# Mutating a minibinder against an ABM domain-containing protein

The target was an ABM domain-containing protein from Alphaproteobacteria.

Target sequence: MIIRVFRATVRDDKIKEFKDFLTNTAVPHVRRQPGLVSVTAGLPRPDSPSTFCVVMVWESIEALQAFAGEDWEQAHVLPEEDPMVLSRQIDHYDMIGLLS

Starting binder sequence: SEEEEKERGRRAAYALYNFAPGSFKKFIRWYAKKKGVTVEDPKPDNPNNPPEIKELLGNGKLFLEAFREFLDAQ

Modelled complex:
Amino acid sequence: MIIRVFRATVRDDKIKEFKDFLTNTAVPHVRRQPGLVSVTAGLPRPDSPSTFCVVMVWESIEALQAFAGEDWEQAHVLPEEDPMVLSRQIDHYDMIGLLS
Amino acid sequence: SEEEEKERGRRAAYALYNFAPGSFKKFIRWYAKKKGVTVEDPKPDNPNNPPEIKELLGNGKLFLEAFREFLDAQ
Repeated sequence: MIIRVFRATVRDDKIKEFKDFLTNTAVPHVRRQPGLVSVTAGLPRPDSPSTFCVVMVWESIEALQAFAGEDWEQAHVLPEEDPMVLSRQIDHYDMIGLLS
Repeated sequence: SEEEEKERGRRAAYALYNFAPGSFKKFIRWYAKKKGVTVEDPKPDNPNNPPEIKELLGNGKLFLEAFREFLDAQ
């Protein structure tokens, strides 16, 4: 299994709209994806201001590639014209198989 | 208003592209095929996007409705 962590820092005046995007579009979409094990989304906290988190667990790299694209592992360049997102970070981790 | 829907479409397109670029590209290619047009490099702000794709990416209601239809067709 592979873990994908999506983080996005969003403009202060777009926080509500980005929350609505995650709730109404992103999370429902990923929940329908074949090979998704789990998805957990996080709202900003005072120690992570304006920053959202989405943690996904995928059964396989193939399932993840179908969702994220063939360049899923590469660092993505944030478009300068992005109207909501100031910065983003995507990381991947192999899941520890000995959980209790 | 028309201007509000244009900006909502742009924001939704960028948000999906940032979150799930593979899903974005599949969606745009699916929509292009439905409209009988070709897209080489599906991105939110590609100036070479066909008029049908520019319309999709510039209308928030159209974008979300089409994306839901795409997901249901999968």

All structures and changes in binding described here were predicted computationally, and none was measured in the lab.

## Binder helices 1 and 2

The first variant, S23I, ranked worse than the starting design. In binder helix 2, Ser23 had hydrogen-bonded to target His29 and to the backbone of target Phe67. Isoleucine touched both residues but bonded to neither, and the binder's own Phe67 lost contact with target His29. A small polar side chain probably suited this spot better than extra hydrocarbon.

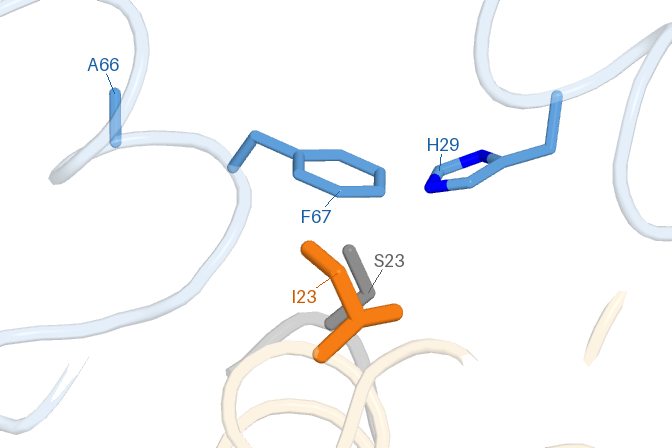
S23I beside target His29, Ala66 and Phe67, with the old side chain in gray, the new one in orange and target residues in blue. Only one of the repeated predictions is pictured each time, with dashes for its possible hydrogen bonds; some don't hold up in repeat predictions, and the text doesn't count them.

F19V, in helix 1, was predicted to bind far worse. The binder's Phe19 ring had occupied a hydrophobic pocket lined by target Phe6, Phe21, Ala26, Val54, Met56 and Phe67. The variant could not be placed reliably on the target, but valine was presumably too short to fill that space.

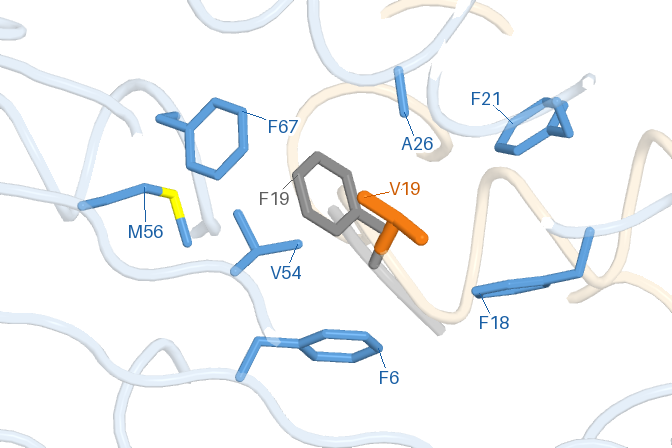
F19V among target Phe6, Phe21, Ala26, Val54, Met56 and Phe67.

R11L, also in helix 1, left the ranking about where it was. Leucine kept the arginine's contacts with target Glu17, Pro83 and Met84, giving up both a salt bridge to Glu17 and a close approach to the like charge of target Lys14. Binder Glu7 gained a salt bridge to that lysine, so gains and losses may have cancelled. The starting design remained the parent sequence, the one on which the next mutation was made and judged.

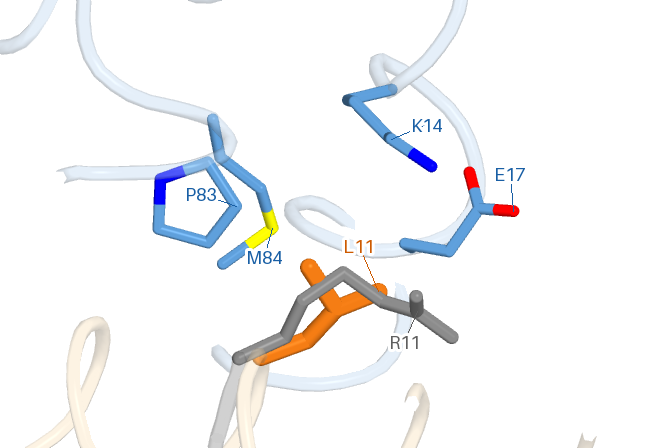
R11L near target Lys14, Glu17, Pro83 and Met84.

One helical turn along, Y14I gave a predicted loss. Binder Tyr14 had lain against a target loop at Pro79, Glu81, Asp82 and Pro83. Flat aromatic rings often pair well with prolines, and isoleucine may have covered that surface poorly, although its modelled position was too uncertain to show this.

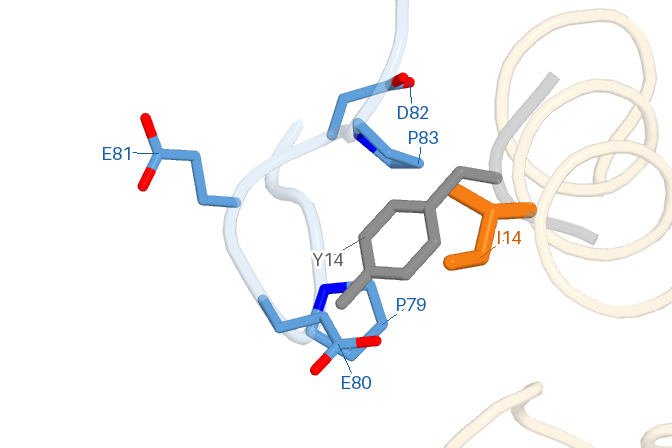
Y14I beside the target loop from Pro79 to Pro83.

K26F, in helix 2, was predicted to be tolerated, with no clear change in rank, and was not kept. Binder Lys26 had donated a hydrogen bond to the backbone of target Ala66, whereas phenylalanine only grazed that residue. The bond apparently contributed little.

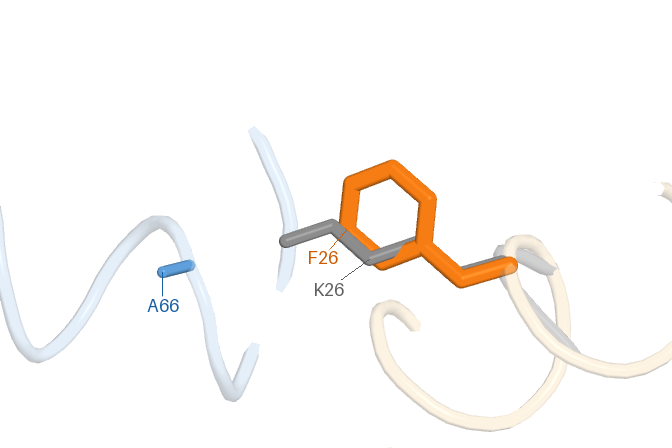
K26F next to target Ala66.

Back in helix 1, N18V ranked higher. Binder Asn18 had hydrogen-bonded to target Asp82 and Arg88. Valine lost those side-chain bonds but kept the backbone bond and packing with Arg88, and it settled against target Phe6, Leu78, Pro79 and Val85. Nearby, binder Tyr17 and Pro21 picked up contacts with target Pro79 and His76 respectively, while binder Arg10 let go of target Glu81 and Pro83. Burying an amide costs it its bonds to water, so a nonpolar side chain was plausibly the better match for these largely hydrophobic surroundings. N18V was carried forward in the parent sequence.

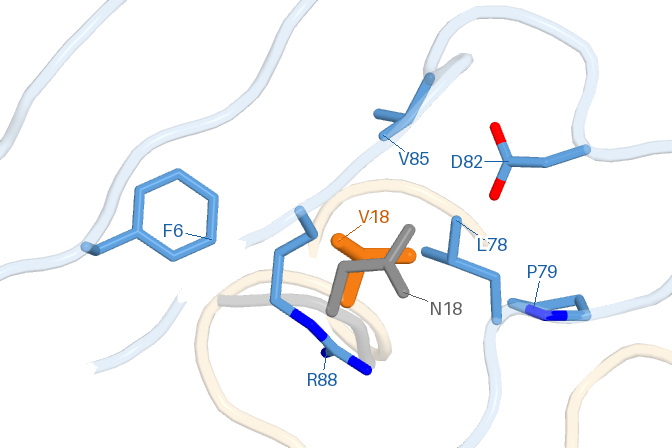
N18V among target Phe6, Leu78, Pro79, Asp82, Val85 and Arg88.

## Helix 1 and the surface around target Phe21

Against the new parent sequence, F19L brought a large predicted loss. Leucine still reached target Phe6, Phe21 and Ala26, but not Val30, Val54, Met56 or Phe67, all of which the ring had touched. Binder Arg10 and Tyr14 regained contacts with the target loop without rescuing the variant. The pocket seemed to need the reach and shape of the ring as well as its hydrophobicity.

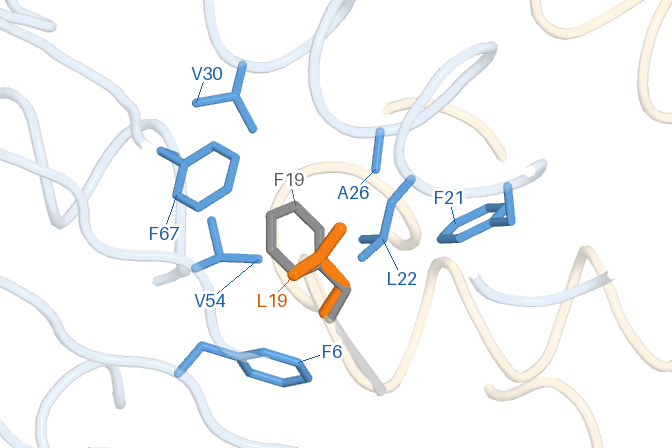
F19L among target Phe6, Phe21, Ala26, Val30, Val54 and Phe67.

F19N ranked far lower than the parent sequence. No dependable model of the complex emerged, but asparagine would have offered a short polar amide to nonpolar target side chains that could not hydrogen-bond with it.

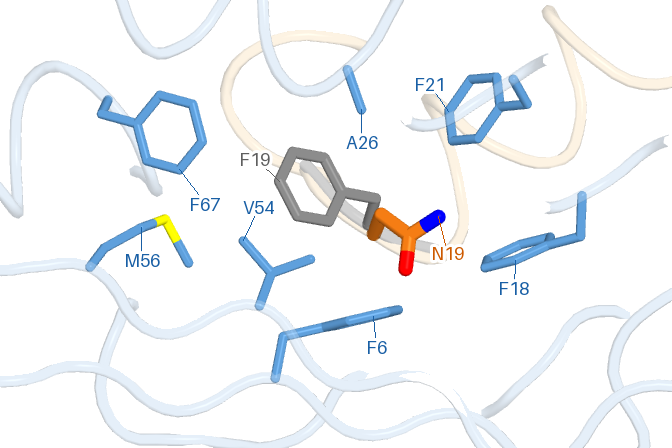
F19N laid onto the parent sequence's pose, with target residues including Phe6, Phe21, Val54 and Met56.

F19D was predicted to be severely damaging, and its placement was likewise uncertain. Aspartate would both underfill the pocket and bring a charge into it, which is usually costly. Every replacement for binder Phe19 had been smaller and nonaromatic, so lost packing was the simplest shared explanation.

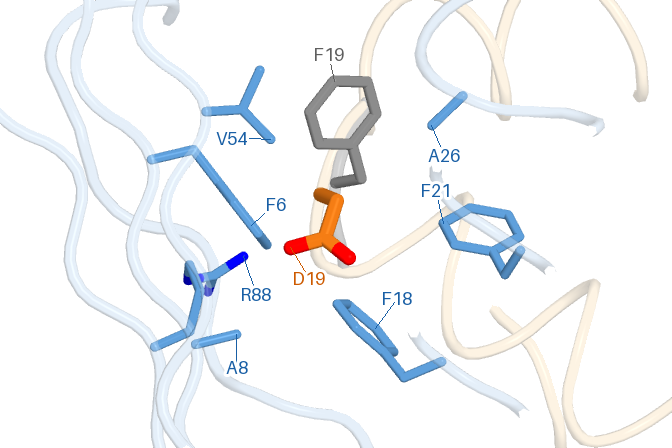
F19D superimposed on the parent sequence's pose, with target residues including Phe6, Phe21, Val54 and Arg88.

A15I, one turn earlier in helix 1, ranked far worse. Binder Ala15 had rested against target Phe21, and isoleucine additionally reached target Phe18 and Met84. However, binder Leu16 came away from target Phe21, and binder Val18 from target Pro79 and Val85. The added bulk probably shifted the helix, gaining contacts at the expense of its neighbours' fit.

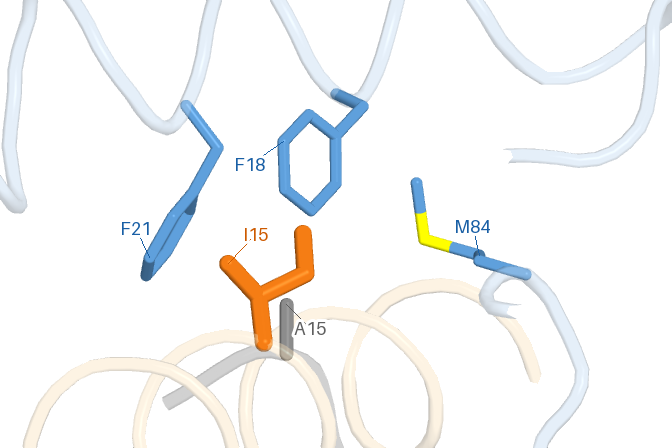
A15I against target Phe18, Phe21 and Met84.

With A15L, the predicted loss was also large. This variant had no trustworthy bound arrangement to inspect. Since two differently branched side chains had both fared badly, the likely problem was size, with little room beside target Phe21 for more than the alanine methyl.

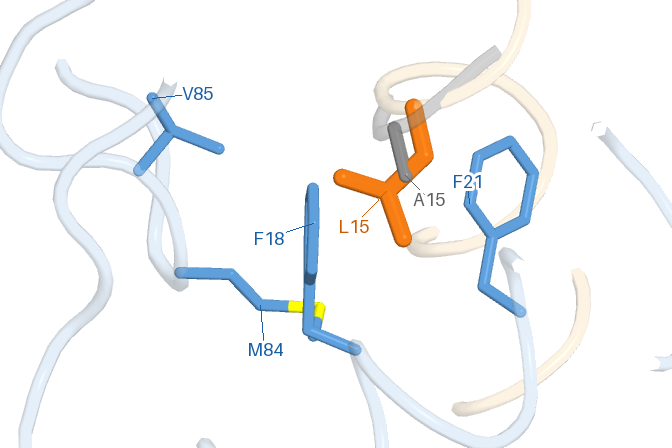
A15L near target Phe18, Phe21, Met84 and Val85.

A12M was predicted to bind better. At this helix 1 position, both alanine and methionine made only glancing contact with target Phe21, so the contacts did not explain the gain. The mutation joined N18V in the parent sequence.

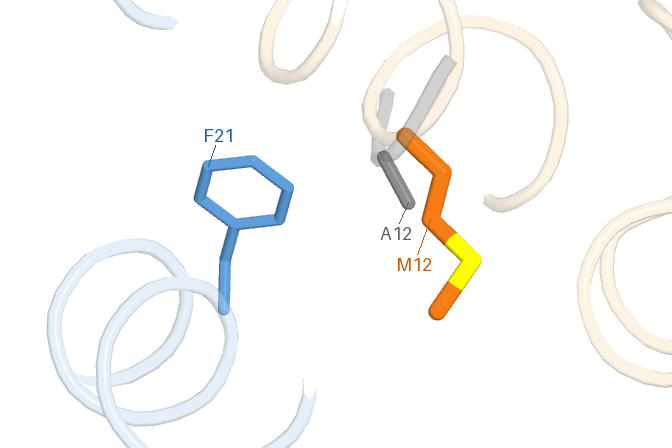
A12M beside target Phe21.

## Helix 4 and the rim of the interface

D72E, in binder helix 4, ranked about level with the parent sequence and was not adopted. Binder Asp72 had formed a salt bridge with target Arg32, while the longer glutamate scarcely met it. Either that particular pairing mattered little, or keeping a negative charge nearby was enough.

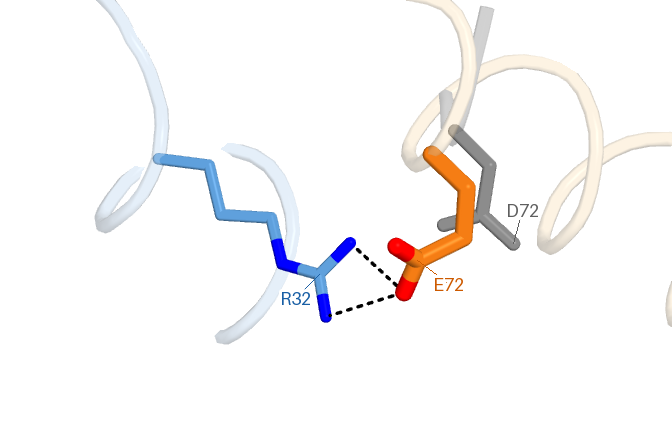
D72E next to target Arg32.

In helix 1, Y14L ranked lower. Leucine stayed against target Pro79 and Pro83 but lost the tyrosine's contact with target Asp82, and a new contact between binder Leu71 and target Arg32 did not compensate. As with isoleucine earlier, an aliphatic side chain seemed unable to cover the loop as the ring had.

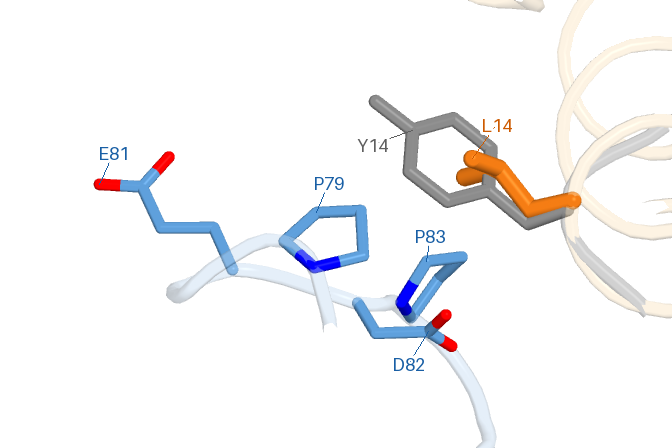
Y14L against target Pro79, Glu81, Asp82 and Pro83.

Y14V was predicted to bind far worse than the parent sequence. Valine also kept the target prolines and lost Asp82. In addition, binder Val18 lost its backbone hydrogen bond to target Arg88, while binder Gly22 gained one to the backbone of target Phe67. These changes suggested that the smallest side chain tried at position 14 had altered how the binder sat.

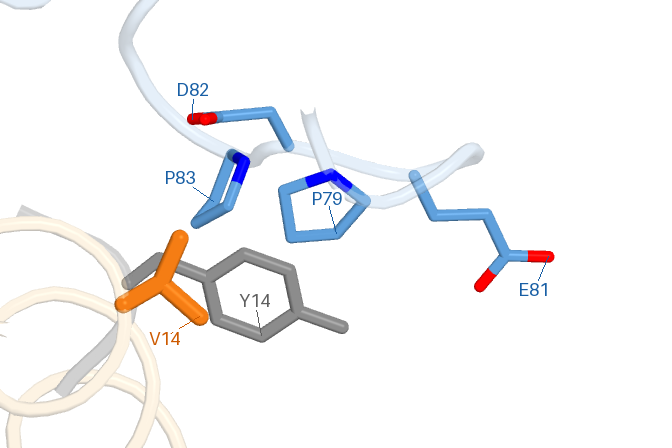
Y14V against target Pro79, Glu81, Asp82 and Pro83.

L71E, in helix 4, produced a large predicted gain. Binder Leu71 had simply leaned on target His29. Glutamate preserved that packing and added a hydrogen bond to the histidine, while its backbone bonded to target Arg32. Its methylenes and carboxylate probably suited a patch that offered a ring to lie against, hydrogen-bond donors and a nearby positive charge. L71E entered the parent sequence alongside A12M and N18V.

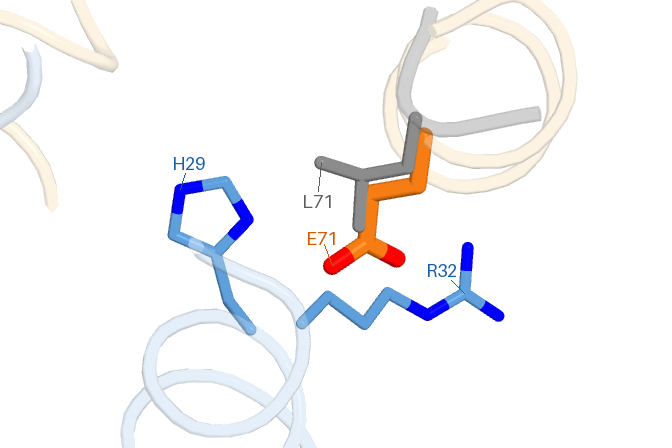
L71E beside target His29 and Arg32.

K25R, in helix 2, was predicted to be roughly neutral and was not retained. Binder Lys25 had only brushed target Asp71, and arginine formed a salt bridge with it. Ion pairs must compete with water, which may be why the new bridge brought no clear benefit.

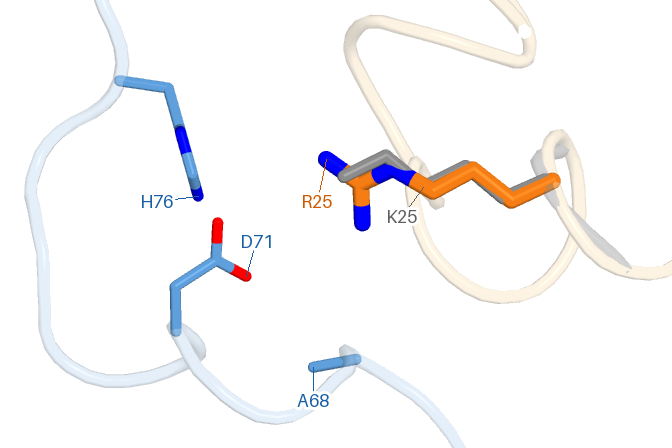
K25R near target Ala68, Asp71 and His76.

E71Y ranked worse than the parent sequence. Tyrosine spread across target Pro28, His29 and Arg32 but did not reproduce the hydrogen bonds of binder Glu71. Target Arg32 gained a bond to the backbone of binder Gln74 and lost its salt bridge with binder Asp72. Taken with the original leucine, this suggested that polar complementarity counted for more here than contact area.

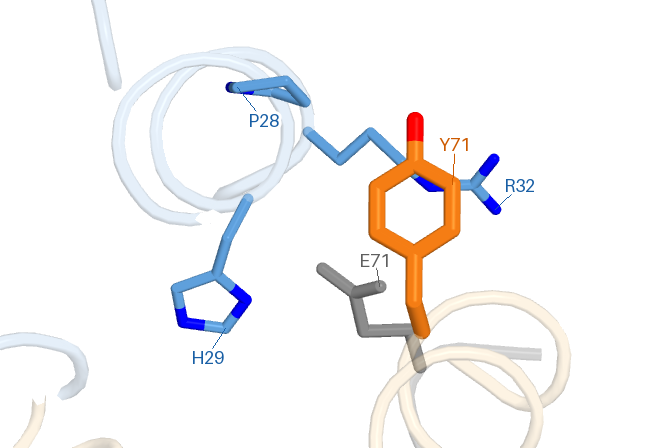
E71Y against target Pro28, His29 and Arg32.

## The whole interface

The best design overall combined A12M, N18V and L71E. It ranked far better than the starting design, and its interface was predicted with confidence.

Final binder sequence: SEEEEKERGRRMAYALYVFAPGSFKKFIRWYAKKKGVTVEDPKPDNPNNPPEIKELLGNGKLFLEAFREFEDAQ

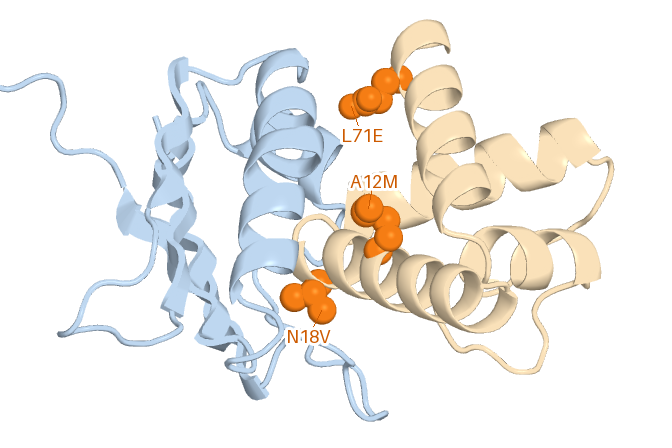
The final complex, with the target in pale blue, the binder in pale orange and the side chains introduced by A12M, N18V and L71E as orange spheres.

The predictions favored a binder anchored by a closely fitted hydrophobic face on helix 1. That meant phenylalanine at position 19 to fill the pocket by target Phe6, Phe21, Val54 and Met56, a small alanine at 15, a compact nonpolar valine at 18, and the tyrosine ring at 14 against the target's Pro79 to Pro83 loop. Methionine at binder position 12 was also preferred, for no evident structural reason. Around target His29 and Arg32 the preference turned polar, with binder Ser23 and Glu71 both hydrogen-bonding to the histidine.

Binder positions 11, 25, 26 and 72 each tolerated the one mutation tried, so making or breaking their salt bridges and hydrogen bonds appeared to matter little. The predictions argued against swapping the binder's rings at 14 and 19 for smaller nonaromatic side chains, adding bulk at 15, and trading the hydrogen bonds at 23 and 71 for hydrophobic contact.